Engineer: The target is a winged helix-turn-helix domain-containing protein from Gemmiger: MLPTQTECPLQYADIELWPDGRTLQHGVPVALSPTERALLAAFILQAGRALSRRQLLAQVWGVAGGLRTRTVDIHVNHLRRKLGPGLRLVTVFGVGYRLEREG

The starting nanobody, numbered sequentially along its chain, is: QVQLQESGGGLVQPGGSLRLSCAASGSISKYLYWGWYRQAPGKQREQVATILDDEYEIYADSVKGRFTISRDNAKNTVYLQMNSLKPEDTAVYYCNAFQREGGHGVAFSWGQGTQVTVSS

In silico complex, binder last:
């Protein structure tokens, strides 16, 4: 039996986000918190778009308005460390962060 | 978890149009991203169009200007209007949705797919 459609991942480079909650890199599980996984998904779905901290707070944490916090920066650092340079997540000075399109 | 059902696929001549629909049958609360992906035989599934909860629209370069994504929140339905169809658009089209879950997580699901075939 071929896998069902619910078993197709969302992909970026060697990173896979699966509907069942798994994150794999080059086929190996990577432990991400729910928030880290949500942040990763936001970047993958919007690859090429520079996203401000305010936008990321709203999209990932559900926080509206001008809350000043380092939460976004902390979680971006966690993703960079856990997934390495294959995640081309760049800082856009004066704007926020962008995941580079891979192709 | 949201259940998604696509409809509106079919056979159409080049230059023709189709409108795909994707109805959701789960909780509507904080859907973040809805969209369409497509997969041709032997290819990876690729993003076609995505609409965010703030109504920002993302399109693949190959469909910009020809395809339009829209949504009707009252009907829990997302649409893909496909104009000026080309043989290269032939694929199974899948609806996709991301919703918030407890603990600041996000879950996503795929529909069953609807075939679009563009051929003379």
């Amino acid at each position: 039996m071929l896998p069902t459609q619910t078993e197709c991942p969302l992909q970026y480079a060697d990173i896979e986000l699966w509907p069942d909650g798994r994150t794999l890199q080059h086929g190996v599980p990577v432990a991400l918190s729910p928030t880290e996984r949500a942040l990763l998904a936001a970047f993958i779905l919007q690859a090429g778009r520079a996203l401000s901290r305010r936008q990321l707070l709203a999209q990932v944490w559900g926080v509206a308005g001008g809350l000043r916090t380092r939460t976004v920066d902390i979680h971006v650092n966690h993703l960079r460390r856990k997934l390495g340079p294959g995640l081309r997540l760049v800082t856009v000075f004066g704007v926020g962060y962008r995941l580079e399109r891979e192709g | 978890q949201v259940q998604l059902q696509e409809s509106g696929g079919g056979l159409v001549q080049p230059g023709g149009s189709l409108r795909l629909s994707c109805a959701a049958s789960g909780s509507i609360s904080k859907y973040l991203y809805w969209g369409w992906y497509r997969q041709a035989p032997g290819k990876q599934r690729e993003q076609v169009a995505t609409i965010l909860d703030d109504e920002y629209e993302i399109y693949a370069d190959s469909v910009k200007g020809r395809f339009t994504i829209s949504r009707d929140n009252a009907k829990n339905t997302v649409y893909l209007q496909m104009n000026s169809l080309k043989p290269e658009d032939t694929a199974v089209y899948y609806c996709n949705a991301f919703q918030r879950e407890g603990g600041h997580g996000v879950a996503f699901s795929w529909g069953q797919g609807t075939q679009v075939t563009v051929s003379s």

Analyst: All structures and binding effects here are computed, not measured.

Engineer: Would D53N with R100F count as an affinity-maturing change to the binder?

Analyst: Yes, predicted affinity improves, and this mutant becomes the incumbent. In CDR3, R100 hydrogen-bonds to the backbone of target A58 and Q59, whereas F100 lies against target A38, A41, A42, L45 and V60, a nonpolar patch that plausibly suits a ring. Position 53 in CDR2 has no lasting contact either way. Binder D54 also gains a salt bridge to target R49, so the new packing may be only part of the explanation.

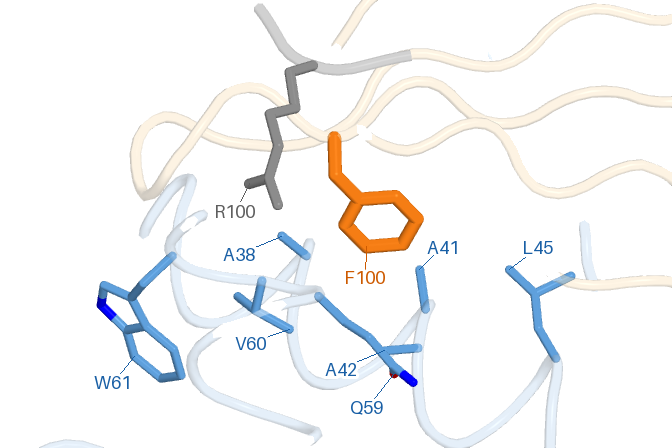
R100F beside target A38, A41, A42, L45 and V60, with the old side chain gray, the new one orange and target residues blue. Dashes in these pictures mark polar contacts in a single prediction; the text counts only contacts that most of the models share.

Engineer: If we swap in Y31L and G105N, does the binder hold on any differently?

Analyst: Yes, it is predicted to lose much of its hold. In CDR1, L31 gives up the tyrosine's contact with target G62. In CDR3, N105 only grazes the target near P34, much as glycine does, but binder G103 loses its backbone hydrogen bonds to target T35 and V60. Replacing a flexible glycine may reshape the loop.

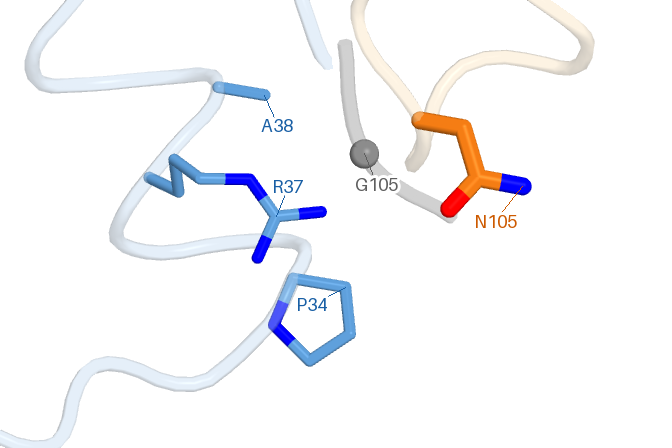
G105N with target P34, R37 and A38.

Engineer: Would you expect K30R with L52P to destabilise the complex?

Analyst: Yes, the modelled complex is greatly destabilised. Position 30 in CDR1 stays clear of the target. In CDR2, L52 rests against target Q46, while proline merely brushes Q46 and R49. Proline has less reach and constrains the backbone, either of which could hurt here.

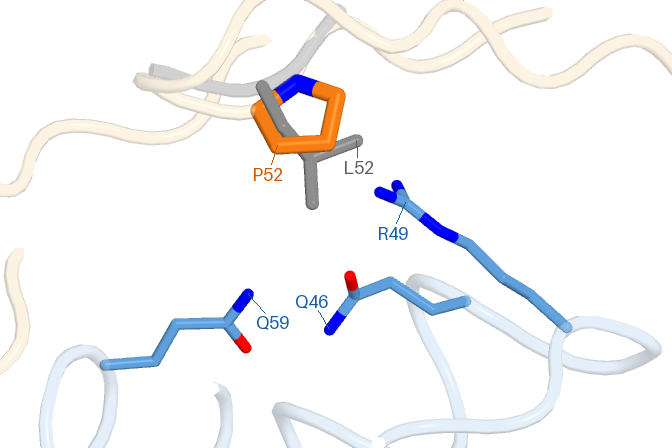
L52P with target Q46, R49 and Q59.

Engineer: Can Y31I with I58V be regarded as beneficial for engaging the target?

Analyst: Yes, the pair is predicted to help, and both are carried forward. I31 lets go of target G62, while the smaller V58 in CDR2 still meets target Q46. The binder shifts: its Y33 gains a hydrogen bond to the backbone of target A38 and packing against A41, and its L52 reaches target Q59. That seating may outweigh losing binder D54's salt bridge and some F100 packing.

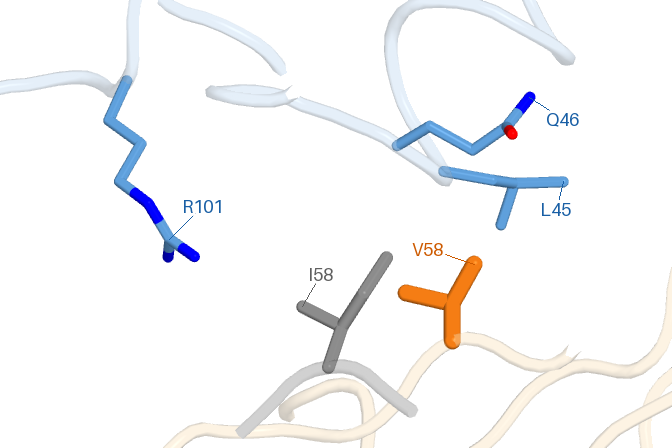
I58V with target L45, Q46 and R101.

Engineer: Which direction does binding move with G105D and F108N?

Analyst: Sharply downward in the prediction. The incumbent's G105 has no steady contact, but its F108, also in CDR3, nestles among target L10, L17, W18 and P19. A small polar amide probably suits that hydrophobic patch poorly, though the mutant cannot be placed reliably enough to read its contacts.

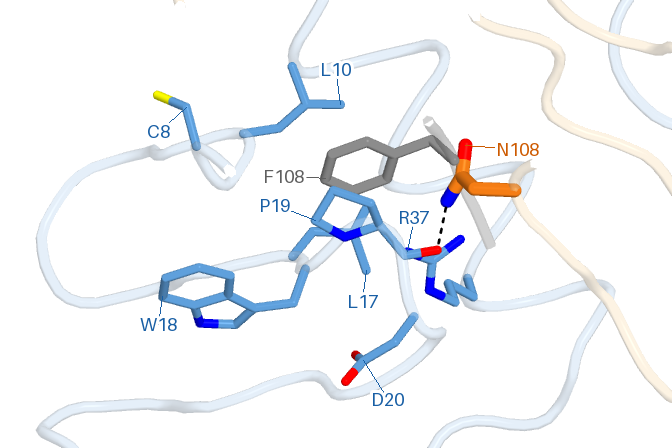
F108N with target L10, L17, W18 and P19.

Engineer: Would L52I with G105T mature affinity?

Analyst: No, computed affinity erodes badly. I52 keeps target Q46 but loses Q59, and T105 finds no stable partner. The pose moves, and binder Y33 comes away from target A38, A41 and A42. Both new side chains branch next to the backbone, which may disturb how the loops sit.

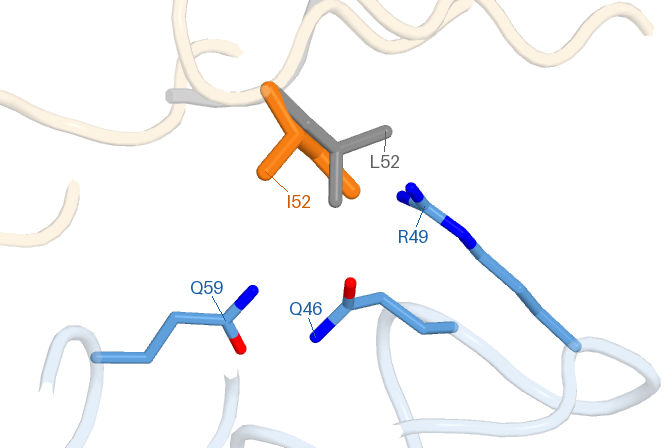
L52I with target Q46, R49 and Q59, the old binder laid onto the new pose.

Engineer: With K30R and V106A, does the binder grip the target any differently?

Analyst: Yes, it is predicted to hold on better, making this the incumbent. R30 only skims target W61 and G62, little more than lysine does. In CDR3, V106 has no steady contact, whereas A106 sits against target P34 and hydrogen-bonds through its backbone to target R37. The smaller side chain may let the loop approach, although its effect cannot be separated from that of K30R.

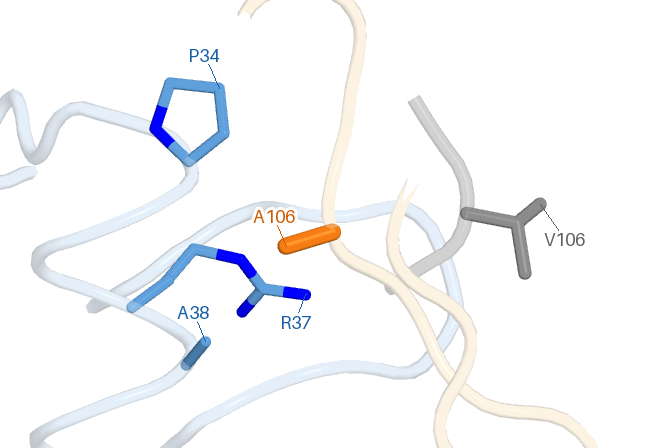
V106A with target P34, R37 and A38, the old binder laid onto the new pose.

Engineer: Should Y56D with F98L destabilise the complex?

Analyst: Yes, severely, according to the prediction. In CDR2, Y56 both lies against target R49 and hydrogen-bonds to it; aspartate substitutes a salt bridge. In CDR3, F98 covers target R37, A38 and A41, but leucine scarcely reaches A41, and binder A106 also leaves target P34. The charge pair apparently cannot repay the lost packing.

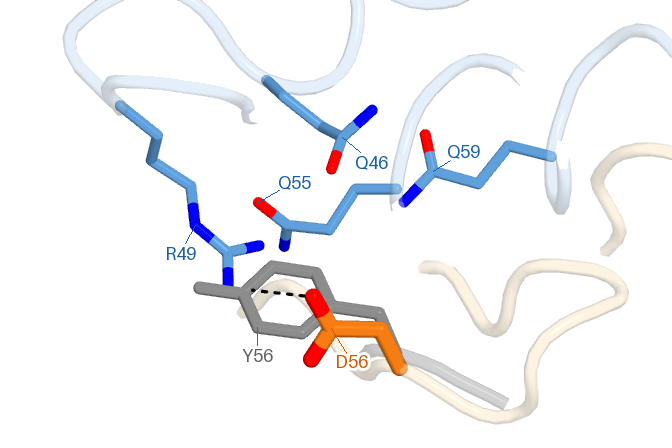
Y56D with target Q46, R49, Q55 and Q59.

Engineer: Is Y56R with F108I beneficial for engagement?

Analyst: No, it is predicted to be detrimental. R56 trades the tyrosine's interactions for a positive charge beside target R49. I108 retains target L10, L17 and P19 but misses W18. Repulsion and reduced hydrophobic coverage could each contribute.

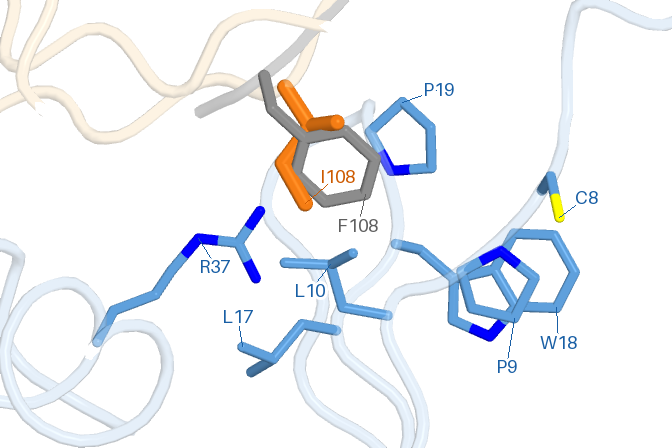
F108I with target L10, L17, W18 and P19.

Engineer: Which way does binding go with L32I and F98L?

Analyst: Predicted binding falls steeply. Position 32 in CDR1 makes only glancing contact before and after. L98 keeps target A41 but loses R37 and A38, and binder Y33 parts from target A38, A41 and A42. Either mutation might unsettle the aromatic cover over that target helix.

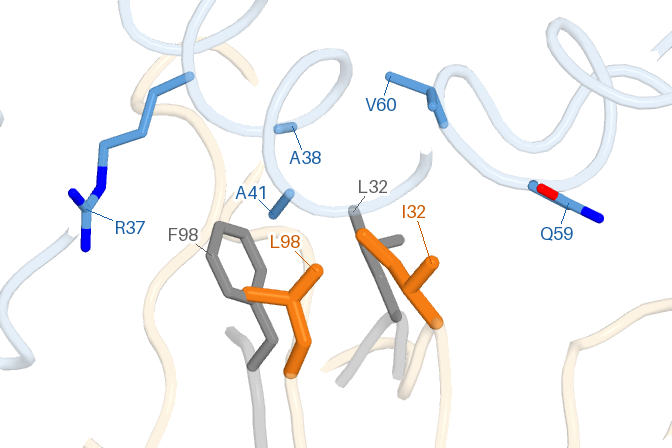
F98L and L32I with target R37, A38, A41, Q59 and V60.

Engineer: Would you call D54Q with F100M affinity-maturing?

Analyst: No, it greatly erodes predicted affinity. In CDR2, D54 touches and hydrogen-bonds to target Q59, while the longer, neutral glutamine settles on nothing. M100 preserves the contact with target P34 that F100 now makes. Binder N53 also loses its packing against target Q59, and Y56 its hydrogen bond to target R49, suggesting a disturbed CDR2.

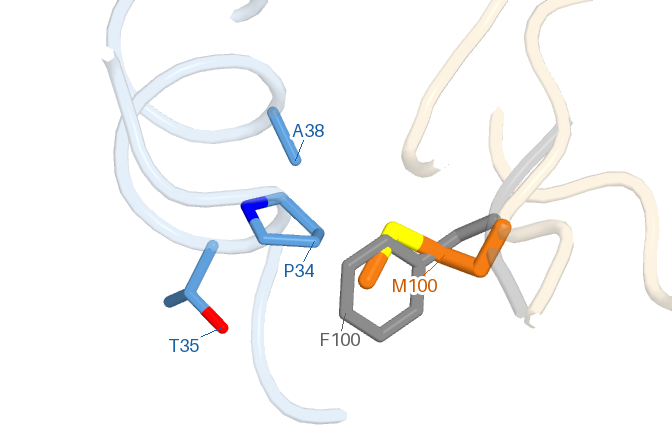
F100M with target P34, T35 and A38.

Engineer: If we introduce Y33I and Y56E, does the hold change?

Analyst: Yes, the modelled hold weakens. In CDR1, Y33 hydrogen-bonds to the backbone of target A38 and spans A41, A42 and L45. Isoleucine, with neither ring nor hydroxyl, keeps only L45. E56 forms a salt bridge with target R49 in place of the tyrosine's contacts, but this and other gains in CDR2 seem insufficient to compensate.

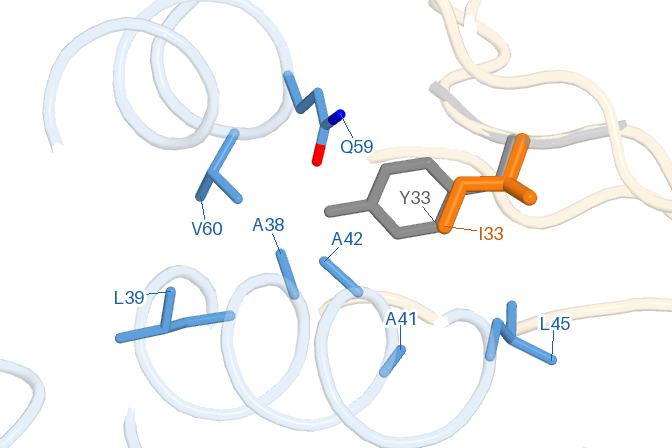
Y33I with target A38, A41, A42 and L45.

Engineer: Would you expect D54L with H104W to make the complex less stable?

Analyst: Yes, it is expected to be far less stable. Leucine's side chain cannot reproduce D54's hydrogen bond to target Q59, and tryptophan adds bulk at a CDR3 position with no steady contact. No dependable pose emerges, so the cause remains uncertain.

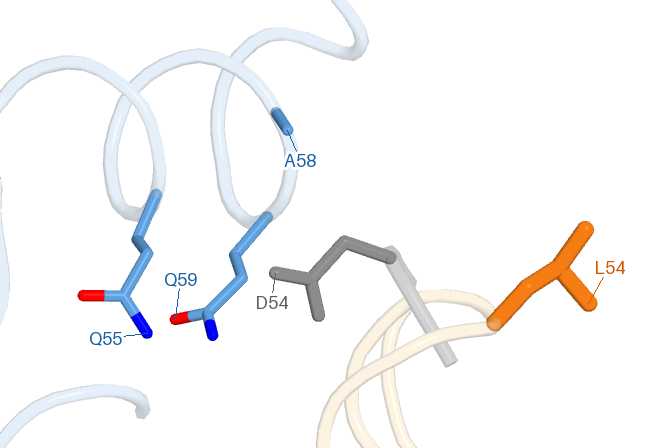
D54L with target Q55, A58 and Q59, the mutant laid onto the earlier design's pose.

Engineer: Do Y33K and Y56H benefit engagement of the target?

Analyst: No, they are computed to be highly detrimental. Lysine would bring a charge to the nonpolar target surface of A41, A42 and L45, and histidine would offer target R49 a smaller ring. That is inference from the incumbent, because this mutant's placement is unresolved.

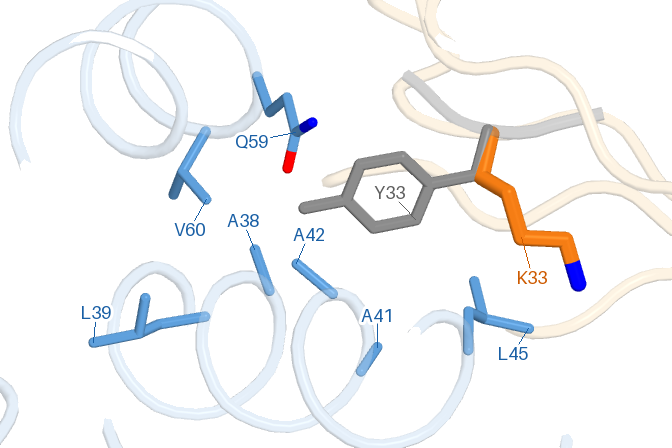
Y33K with target A38, A41, A42 and L45, the mutant laid onto the earlier design's pose.

Engineer: Where does binding move with F100W and G105E?

Analyst: Downward, as modelled. The larger W100 meets target V60 instead of P34. E105 only brushes target R37, where glycine brushes P34, so its charge gains no salt bridge. These contacts do not clearly explain the decline.

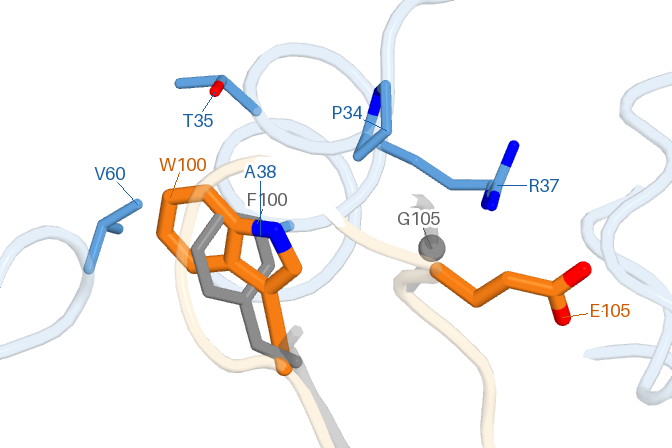
F100W and G105E with target P34, T35, R37, A38 and V60.

Engineer: Does G103W with F108M qualify as affinity maturation?

Analyst: No, predicted affinity declines. Position 103 in CDR3 stays off the target even as tryptophan. M108 keeps target L10, W18 and P19, exchanges L17 for P9, and adds a backbone hydrogen bond to P19. The contacts alone do not account for the loss; perhaps a flexible chain fills the patch less well than a ring, or the loop needs its glycine.

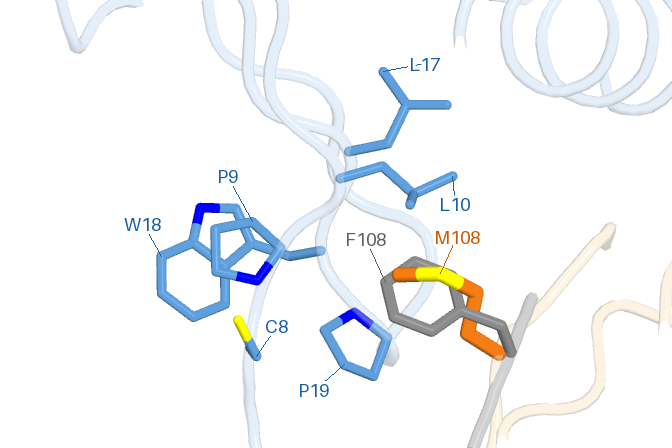
F108M with target P9, L10, L17, W18 and P19.

Engineer: Does the binder hold on differently with L32V and L52Y?

Analyst: Yes, its predicted hold is far weaker. V32 remains peripheral, and Y52 touches target Q46 and Q59 just as leucine does. However, binder Y33 loses target A38, A41 and A42. Changing the size of nearby side chains may displace that tyrosine even when their own contacts survive.

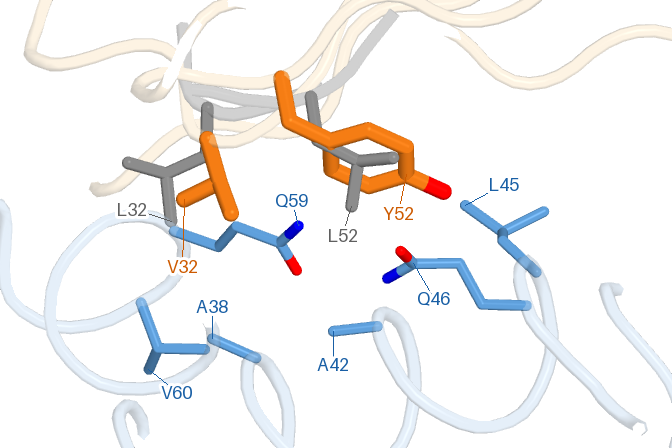
L52Y and L32V with target A38, A42, L45, Q46, Q59 and V60.

Engineer: Would Y56H with F100V destabilise the complex?

Analyst: No, computed stability stays about the same, and the incumbent remains. H56 keeps a hydrogen bond to target R49 without the tyrosine's packing, and V100 loses touch with target P34. This suggests that neither packing contact is essential in the current pose.

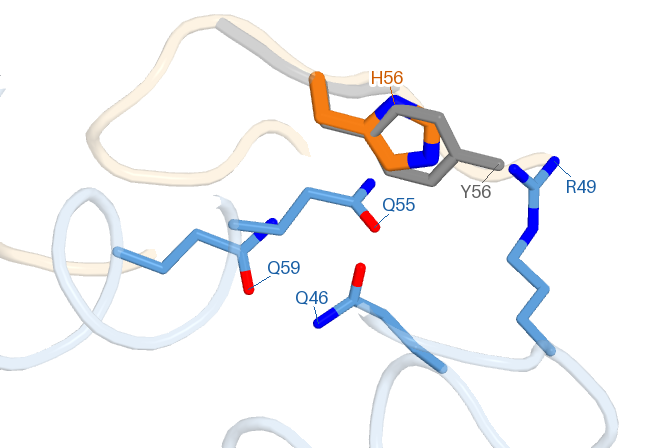
Y56H with target Q46, R49, Q55 and Q59.

Engineer: Can L52I with H104L be considered beneficial for engagement?

Analyst: No, the predicted effect is detrimental. I52 still meets target Q46 and Q59, and position 104 remains unengaged. Yet binder D54 loses both its packing and its hydrogen bond with target Q59, so the altered branching at 52 may act through that neighbour.

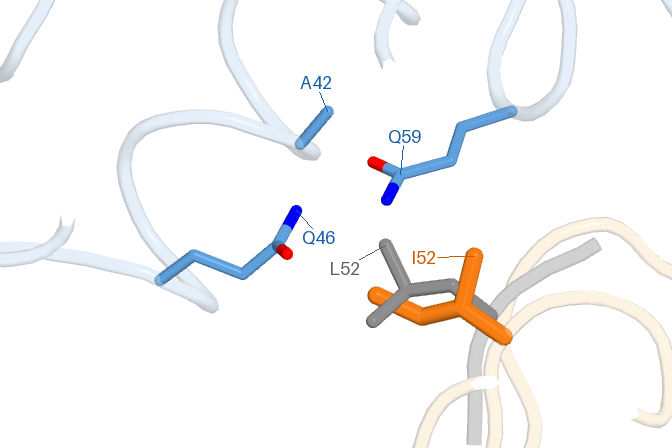
L52I with target A42, Q46 and Q59.

Engineer: Which design comes out best overall?

Analyst: The incumbent carrying K30R, Y31I, D53N, I58V, R100F and V106A. It is predicted to bind far better than the start, with a confidently modelled interface. Its sequence is: QVQLQESGGGLVQPGGSLRLSCAASGSISRILYWGWYRQAPGKQREQVATILNDEYEVYADSVKGRFTISRDNAKNTVYLQMNSLKPEDTAVYYCNAFQFEGGHGAAFSWGQGTQVTVSS

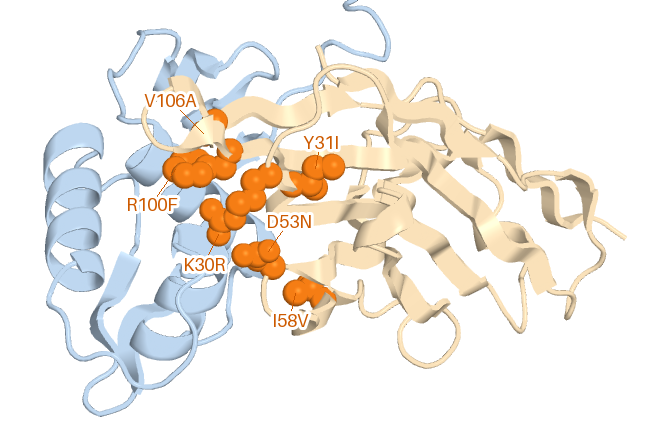
The whole final complex, target pale blue and binder pale orange, with side chains that differ from the start as orange spheres.

Engineer: What does this target want from a binder?

Analyst: The mutations come in pairs, so individual preferences are inferences. The predictions favor aromatic side chains on the target's nonpolar surfaces. Binder Y33 covers target A41, A42 and L45 while bonding to the backbone of A38. Binder F98 lies along target R37, A38 and A41, and binder F108 fills the patch of target L10, L17, W18 and P19. The binder's framework adds Y37, R45 and W110 around target C8 and L10.

In CDR2, they favor leucine at 52 against target Q46 and Q59, short polar side chains at 53 and 54 beside target A58 and Q59, and a hydrogen-bonding ring at 56 facing target R49. In CDR3, a small alanine at 106 suits the approach to target P34 and R37, while position 100 appears to tolerate valine.

The predictions argue against replacing the binder's rings at 33, 98 and 108, reshaping 32 or 52, giving up D54, or placing either charge at 56. Every mutant replacing G105 also fares worse, though always alongside another suspect mutation. They favor keeping binder Y33 seated on the target helix and the nonpolar patches covered, even over gaining a salt bridge.